# Interface mutations in a minibinder against a winged helix-turn-helix regulator

The target is a winged helix-turn-helix transcriptional regulator from Gemmatimonas sp.

Target sequence: MSKPAAVCPGAAPCSVETETVRDILGSIADKWTLLVLDELDERTLRFTALQRALGGISQKMLTQTLREMERNGFVERTVYPTVPPRVEYTLTPMGRDLGKAICGVWGWTSDNYARVVDARRAFDTKAAVPEAVAR

Starting binder sequence: SPERRARRRALFKFQIFLLLTKIGGIDPDKIFRKTQKMSDDELKDALLKIAHGDPSFKSYFDDD

Backbone model:
């Protein structure tokens, strides 16, 4: 089954709450979200294992990050009724898809960075008013 | 898998670029060039140091 064709955010196919779109995009910029995405890639981990893998991230910060990821549907939290309770985290299909989307955007940026810089320089040179130069 | 490795590298480079340009003080062109040459382990280590506010990440961006 093919994925839908990519479209510009905020273009025709999305009539979405601005706040929600902003929150999703903010998750992409969050330093701990992407590290958690990487650690849970094809793995299920407990809190302390994640904490160790992230160089000893504080409990407060990891709790906040995992709660936001769960709230957004990127992470599934499973509680097993053992004594004490065992809690595990895994990526949802949507969480894995987010990781792929980020790689796609960065791939494009990486491939085109120099071209964008060149285009900006060319535009800025043209935008310099010839009258100012001709004085 | 090569695809998975490429994905991880892109993710780390992306996050390093965003965080360091927000902090400032390192030429974005240098960030881009240096991260292209870093190993997988170096990329992750740099990113973790930046995320923790550990200034030792700066050694990855020293001039040769």
């Amino acid at each position: 089954m093919s994925k839908p064709a990519a479209v510009c955010p905020g273009a025709a196919p999305c009539s979405v709450e601005t706040e929600t779109v902003r929150d999703i995009l903010g998750s992409i910029a969050d330093k701990w979200t992407l590290l958690v995405l990487d650690e849970l890639d094809e793995r299920t981990l407990r809190f302390t294992a994640l904490q160790r893998a992230l160089g000893g991230i504080s409990q407060k910060m990891l709790t906040q990050t995992l709660r936001e990821m769960e709230r957004n549907g990127f992470v599934e939290r499973t509680v097993y009724p053992t004594v004490p309770p065992r809690v595990e985290y895994t990526l949802t299909p949507m969480g894995r898809d987010l990781g792929k989307a980020i790689c796609g955007v960065w791939g494009w940026t990486s491939d085109n960075y120099a071209r964008v810089v060149d285009a900006r320089r060319a535009f800025d040179t043209k935008a310099a008013v010839p009258e100012a130069v001709a004085r | 898998s090569p695809e998975r490795r490429a994905r991880r590298r892109a993710l780390f480079k992306f996050q390093i670029f965003l965080l360091l340009t927000k902090i400032g003080g390192i030429d974005p062109d240098k960030i881009f060039r240096k991260t292209q040459k870093m190993s997988d382990d170096e990329l992750k280590d740099a990113l973790l140091k930046i995320a923790h506010g550990d200034p030792s990440f700066k050694s990855y961006f020293d001039d040769d």

Every structure and outcome here reflects a computed prediction of the interface, not a laboratory measurement.

## Helix 1 and its neighbors on the hydrophobic surface

The first variant carries Q15E in binder helix 1, where the glutamine lies against target K31 and L34 and hydrogen-bonds to the D30 backbone. It ranks about level with the starting design, which remains the current lead. E15 keeps only the L34 contact, suggesting that the hydrogen bond contributes little.

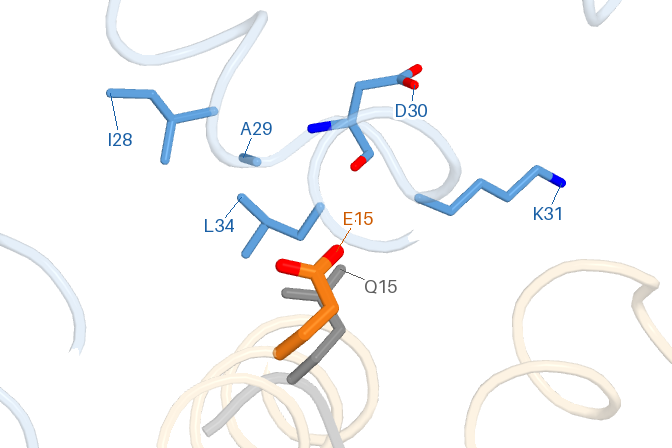
Q15E near target D30, K31 and L34, with the old side chain in gray, the new one in orange and target residues in blue. Each close-up shows one of several predicted models, with close polar atoms joined by dashes; the discussion ignores those that don't recur across predictions.

A10F and F14W in helix 1 are combined with L47W in helix 3. On the target, A10 touches C103, F14 sits among I28, L34, I102 and W106, and L47 meets L35. The variant ranks far lower, and its placement on the target is uncertain. Each side chain grows, so crowding is a plausible cause.

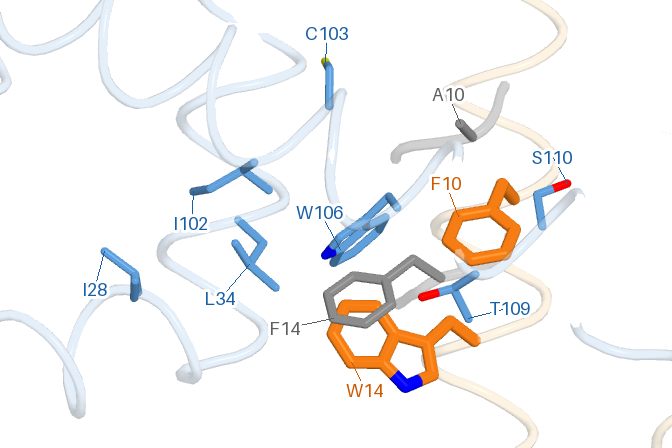
F14W and A10F with target I28, L34, I102, C103 and W106.

F14M, F32V and L48F alter one position in each helix. F14 occupies the hydrophobic patch around target I102, F32 covers target W106, S110 and Y113, and L48 rests on target L35 and L54. The set is expected to hurt greatly. No reliable binding arrangement emerges, perhaps because aromatic rings are lost beside W106 or because F48 fits poorly.

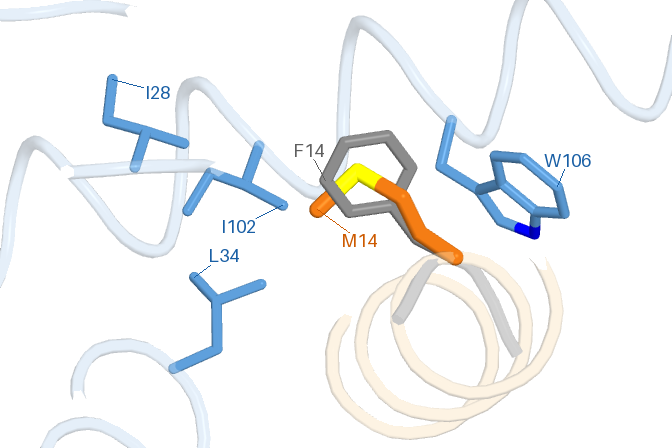
F14M among target I28, L34, I102 and W106.

R7M replaces a helix 1 arginine that forms a salt bridge with target D41 and touches C103, while F32N replaces the helix 2 ring over target W106, S110 and Y113. This pair ranks lower. M7 meets target K100 and C103 but cannot pair with D41, and N32 only grazes Y113. Either the lost charge or the lost aromatic surface could be responsible.

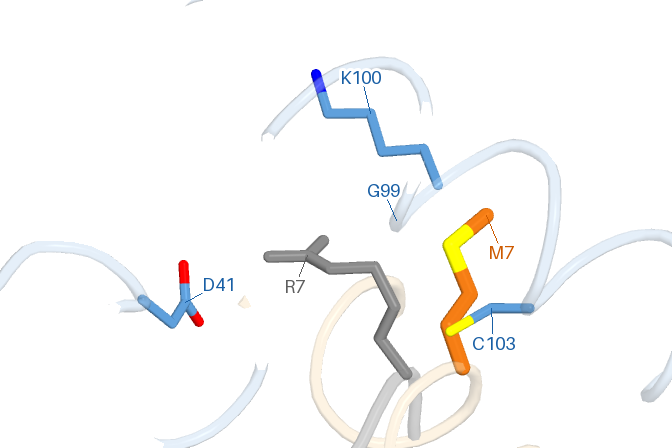
R7M beside target D41, K100 and C103.

F14H is paired with L48F, changing the binder residues that face target I28, L34, I102 and W106, and target L35 and L54, respectively. The result falls far below the current lead, with no dependable placement. A polar histidine may suit the hydrophobic patch poorly, although its effect cannot be separated from the added bulk at position 48.

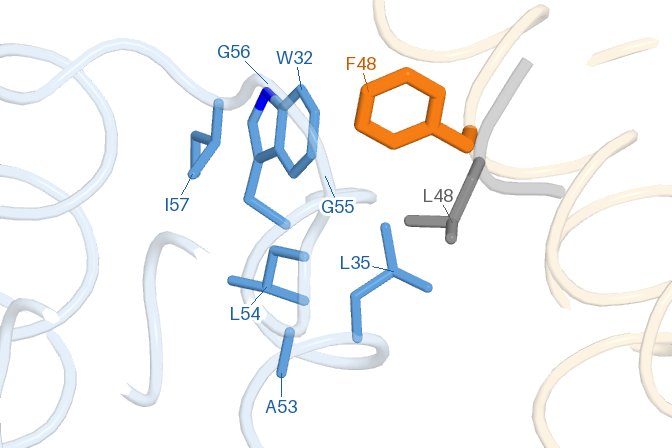
L48F near target W32, L35 and L54.

Q15A shortens the helix 1 glutamine that reaches target D30, K31 and L34. The mutation is expected to help, and this variant becomes the current lead. A15 touches only L34, and binder R4 loses its salt bridges to target D41 and E42. The contacts do not explain the gain, but alanine favors helices and may fit this close approach more easily than glutamine or glutamate.

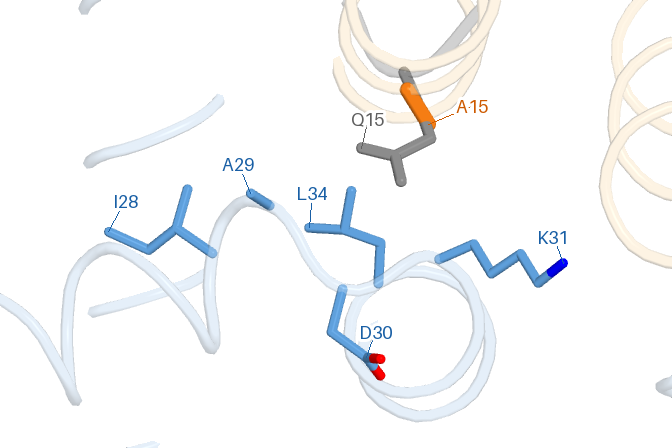
Q15A beside target D30, K31 and L34.

## The W106 and Y113 flank and the acidic edge

On the Q15A background, F17V changes a helix 1 residue lying against target W106, and D40A changes a helix 3 residue with no consistent target contact. The variant ranks higher, and both mutations are carried forward. V17 still meets W106, while A40 has no regular partner. Binder K44 gains a hydrogen bond to the target A53 backbone, and binder A51 loses its backbone bond to target K31. A ring appears unnecessary at position 17, though either mutation could supply the gain.

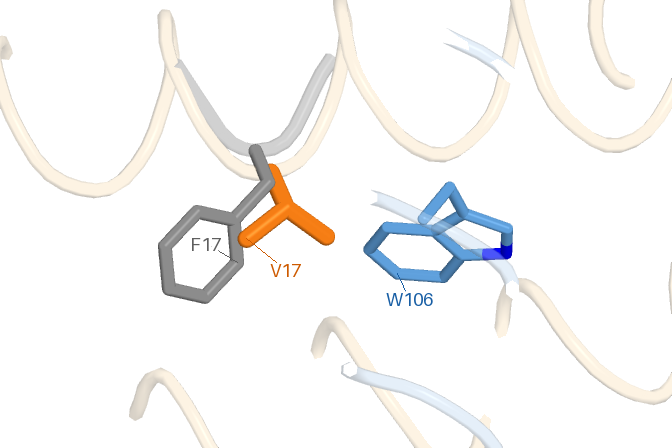
F17V next to target W106.

D29L replaces a helix 2 aspartate that hydrogen-bonds to target Y113 in the current lead, and L47V shortens the helix 3 residue on target L35. Together they rank much lower. L29 only brushes Y113, V47 retains L35, and binder R4 loses a hydrogen bond to the target D41 backbone. Removing the partner of the tyrosine is a likely cost, and valine may also destabilize helix 3.

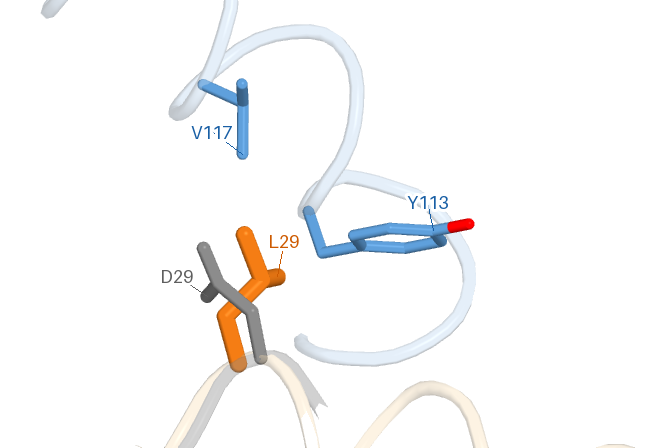
D29L with target Y113 and V117.

L11F, F12Y and L18Y all lie in helix 1. Beforehand, L11 contacts target L34, D38 and I102, F12 contacts D38, and L18 contacts target A29. The combination is expected to hurt substantially. F11 extends to target L37 and C103, Y12 adds a hydrogen bond to D38, and Y18 stays on A29, yet binder F14 loses target I28. The larger side chains may displace the helix, so added contacts need not mean a better fit.

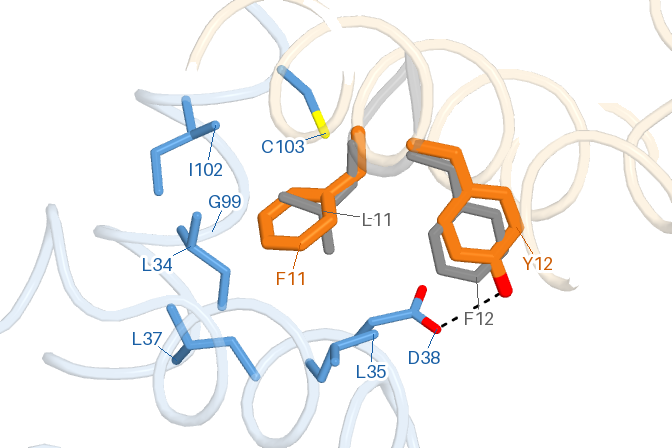
L11F and F12Y near target L34, L37, D38 and I102.

K37F replaces a helix 2 lysine that makes no lasting contact with the target. The variant ranks lower. F37 finds no partner either, so the contacts offer no explanation. Exchanging a charge for a possibly exposed hydrophobic ring may disfavor the binder's own fold.

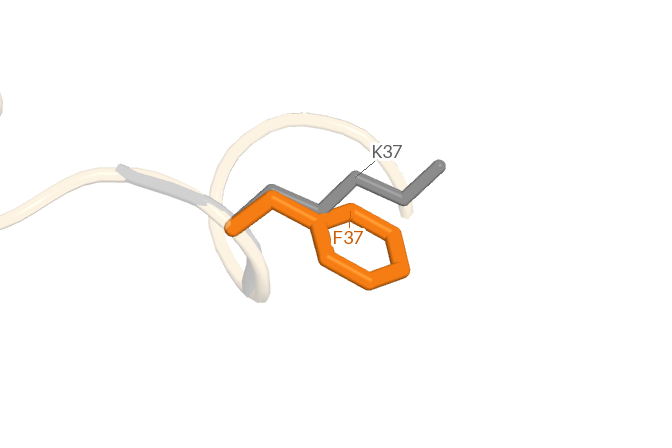
K37F, with no target residue close enough to be drawn.

R7Y and H52S act on helices 1 and 3. R7 now pairs with target D41 and E42 and touches C103, while H52 lies on target W32 and hydrogen-bonds to the L54 and G55 backbone. A large drop in rank follows. Y7 contacts target D41, G99 and C103 without salt bridges, and S52 reaches only target G56. Both anchors are probably weakened, even though binder R4 regains a salt bridge to D41.

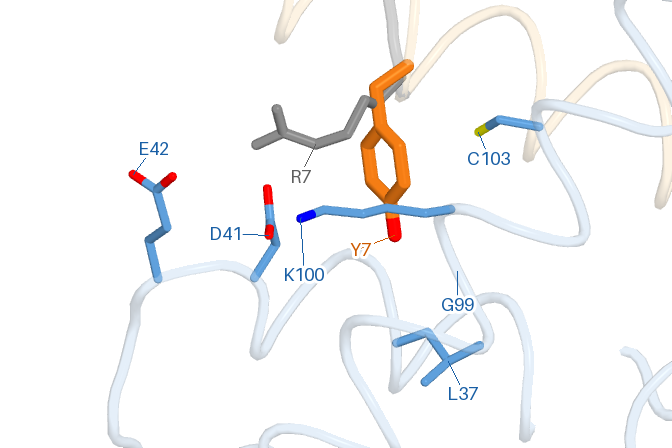
R7Y among target D41, E42, G99 and C103.

F12I and V17S change the helix 1 residues on target D38 and W106. They come with K44L, which replaces the helix 3 lysine that pairs with target E39 and bonds to the A53 backbone. This variant ranks far lower, and its position is too uncertain to assign contacts. Losing the charge pair and reducing the nonpolar cover on W106 are both possible causes.

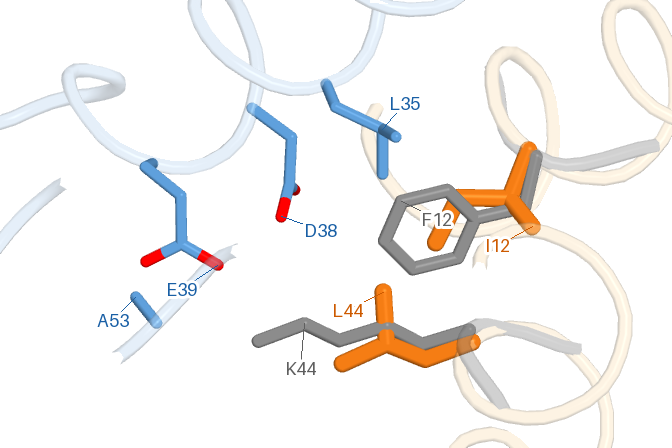
K44L and F12I near target L35, D38, E39 and A53, with the variant laid onto the earlier design's pose.

R7N and L11W alter successive turns of helix 1, where R7 engages target D41, E42 and C103, and L11 sits against L34, D38 and I102. The pair is expected to hurt severely. N7 has no stable contact. W11 spreads to target L37, G99 and C103 and bonds to the L34 backbone, but binder R8 and A10 lose packing contacts. As with F11, a large ring may prop the helix away, here alongside lost salt bridges.

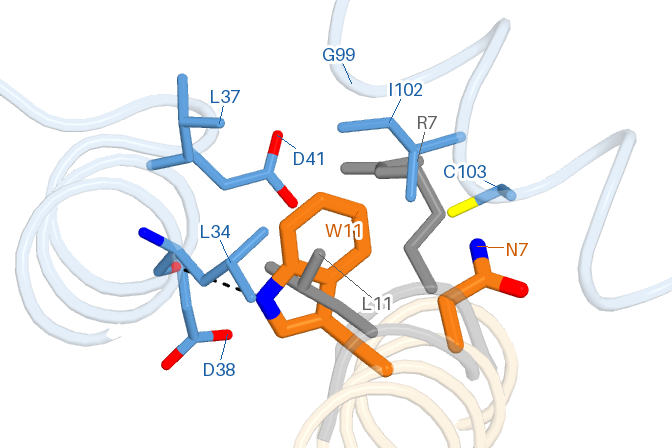
L11W and R7N with target L34, D38, D41, I102 and C103.

## Positions around W106 and K31, and the binder's periphery

A6K, K13Q and L19A modify helix 1, where A6 has no regular target partner, K13 lies along target W106, and L19 touches target K31. The variant ranks higher and becomes the current lead, with all three mutations retained. K6 makes no steady contact, Q13 keeps W106 and adds a hydrogen bond to it, and A19 scarcely reaches K31. Binder Q36 also gains a hydrogen bond to target S110, and R4 trades its backbone bond with target D41 for a salt bridge. These polar contacts may underlie the gain, but no single mutation can be credited.

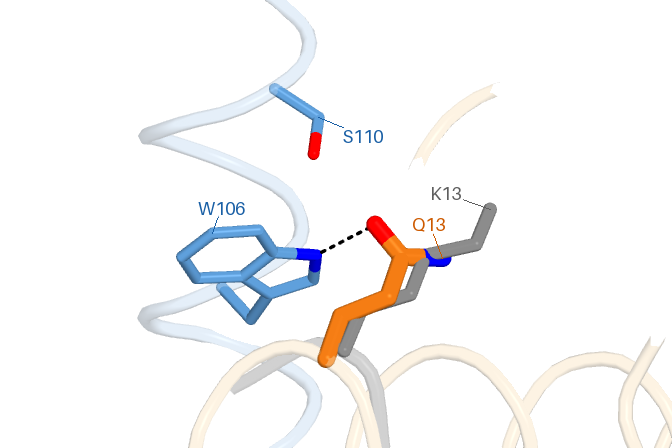
K13Q beside target W106 and S110.

Q13M, F14A and L48V replace the glutamine bonded to target W106, the ring among target I28, L34, I102 and W106, and the helix 3 leucine on target L35 and L54. The ranking falls sharply. M13 touches W106 without the hydrogen bond, A14 retains only W106, and V48 only L35. Underfilled hydrophobic patches probably account for much of the decline.

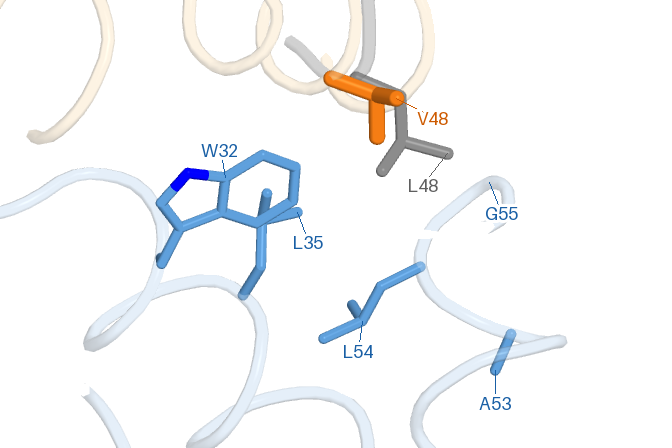
L48V near target W32, L35 and L54.

D62S changes a loop residue near the binder's C terminus that has no persistent target contact. It is expected to make little difference, and the current lead keeps D62. The serine likewise lacks a partner, consistent with a position outside the interface.

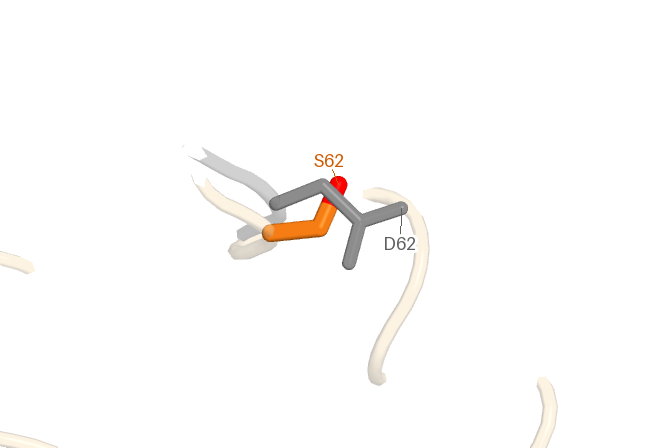
D62S, with no target residue near enough to show.

D29R replaces the helix 2 hydrogen-bond partner of target Y113, and A51E replaces a helix 3 alanine tucked against target K31 and W32. The variant ranks far below the current lead. R29 leans on Y113 without the bond, and E51 keeps its neighbors but forms no salt bridge with K31. Binder I50 loses K31, while H52 loses W32 and its bond to the target L54 backbone. The glutamate may push helix 3 outward, adding to the loss at Y113.

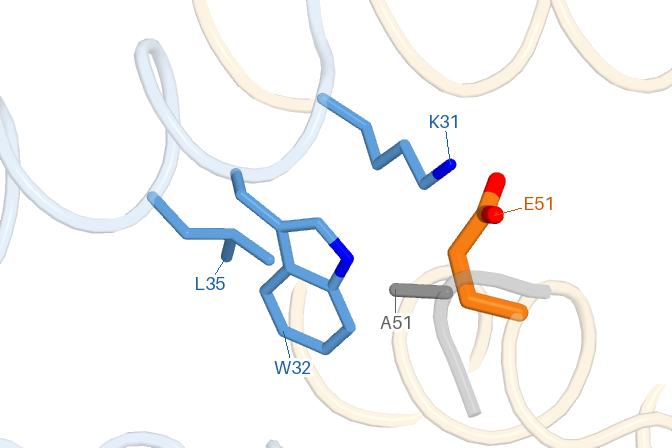
A51E against target K31, W32 and L35.

Q13Y, A15I and A19D change helix 1 residues that, respectively, bond to target W106, touch target L34 and skim target K31. The set is expected to hurt considerably. Y13 shifts to target S110, I15 contacts K31 and L34, and D19 forms a salt bridge with K31. However, binder F32 loses W106, Q36 loses its bond to S110, and R7 loses target E42. Extra bulk at 13 or 15 may disturb the fit more than the new charge pair can offset.

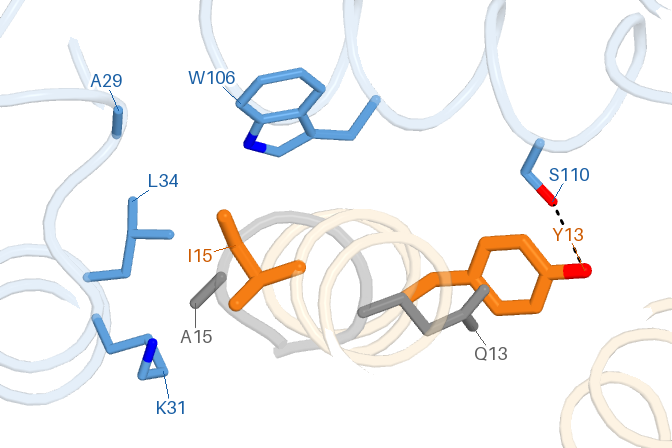
Q13Y and A15I with target K31, L34, W106 and S110.

## The interface as a whole

The best design carries A6K, K13Q, Q15A, F17V, L19A and D40A. It ranks far higher than the starting design, and its interface is predicted with confidence.

Final binder sequence: SPERRKRRRALFQFAIVLALTKIGGIDPDKIFRKTQKMSADELKDALLKIAHGDPSFKSYFDDD

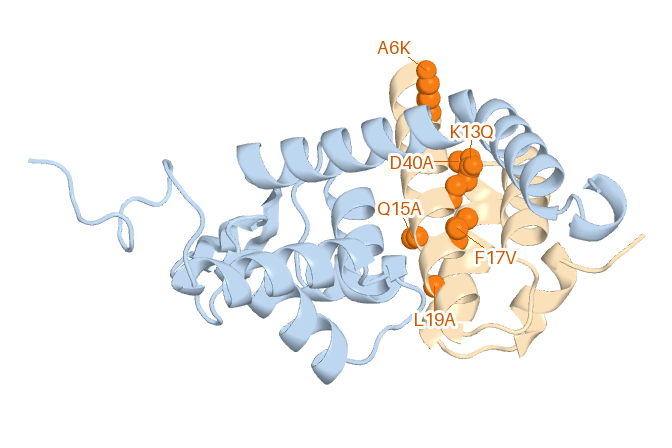
The final complex, with the target in pale blue, the binder in pale orange and side chains that differ from the start as orange spheres.

The predictions favor a hydrophobic center of closely matched size. Binder L11 and F14 cover target L34 and I102, F32 covers target W106 and Y113, and L47 and L48 cover target L35. Alanine is favored at binder position 15 and appears to suit 51, while valine suffices at 17.

Around this center, the favored design sets binder R4, R7, R8 and K44 against the target's acidic D38, E39, D41 and E42. It also supplies hydrogen-bond partners: Q13 for target W106, D29 for Y113, Q36 for S110, and H52 for the backbone of L54 and G55.

Most of these preferences are inferred from combined mutations, so they are tentative for any one position. Within that limit, the predictions favor avoiding large rings at binder position 11, replacement of F14 or F32, bulk at 15 and 51, and a hydrophobic ring with no partner at 37. They also favor keeping the positive charges and hydrogen bonds at the rim over exchanging them for more packing.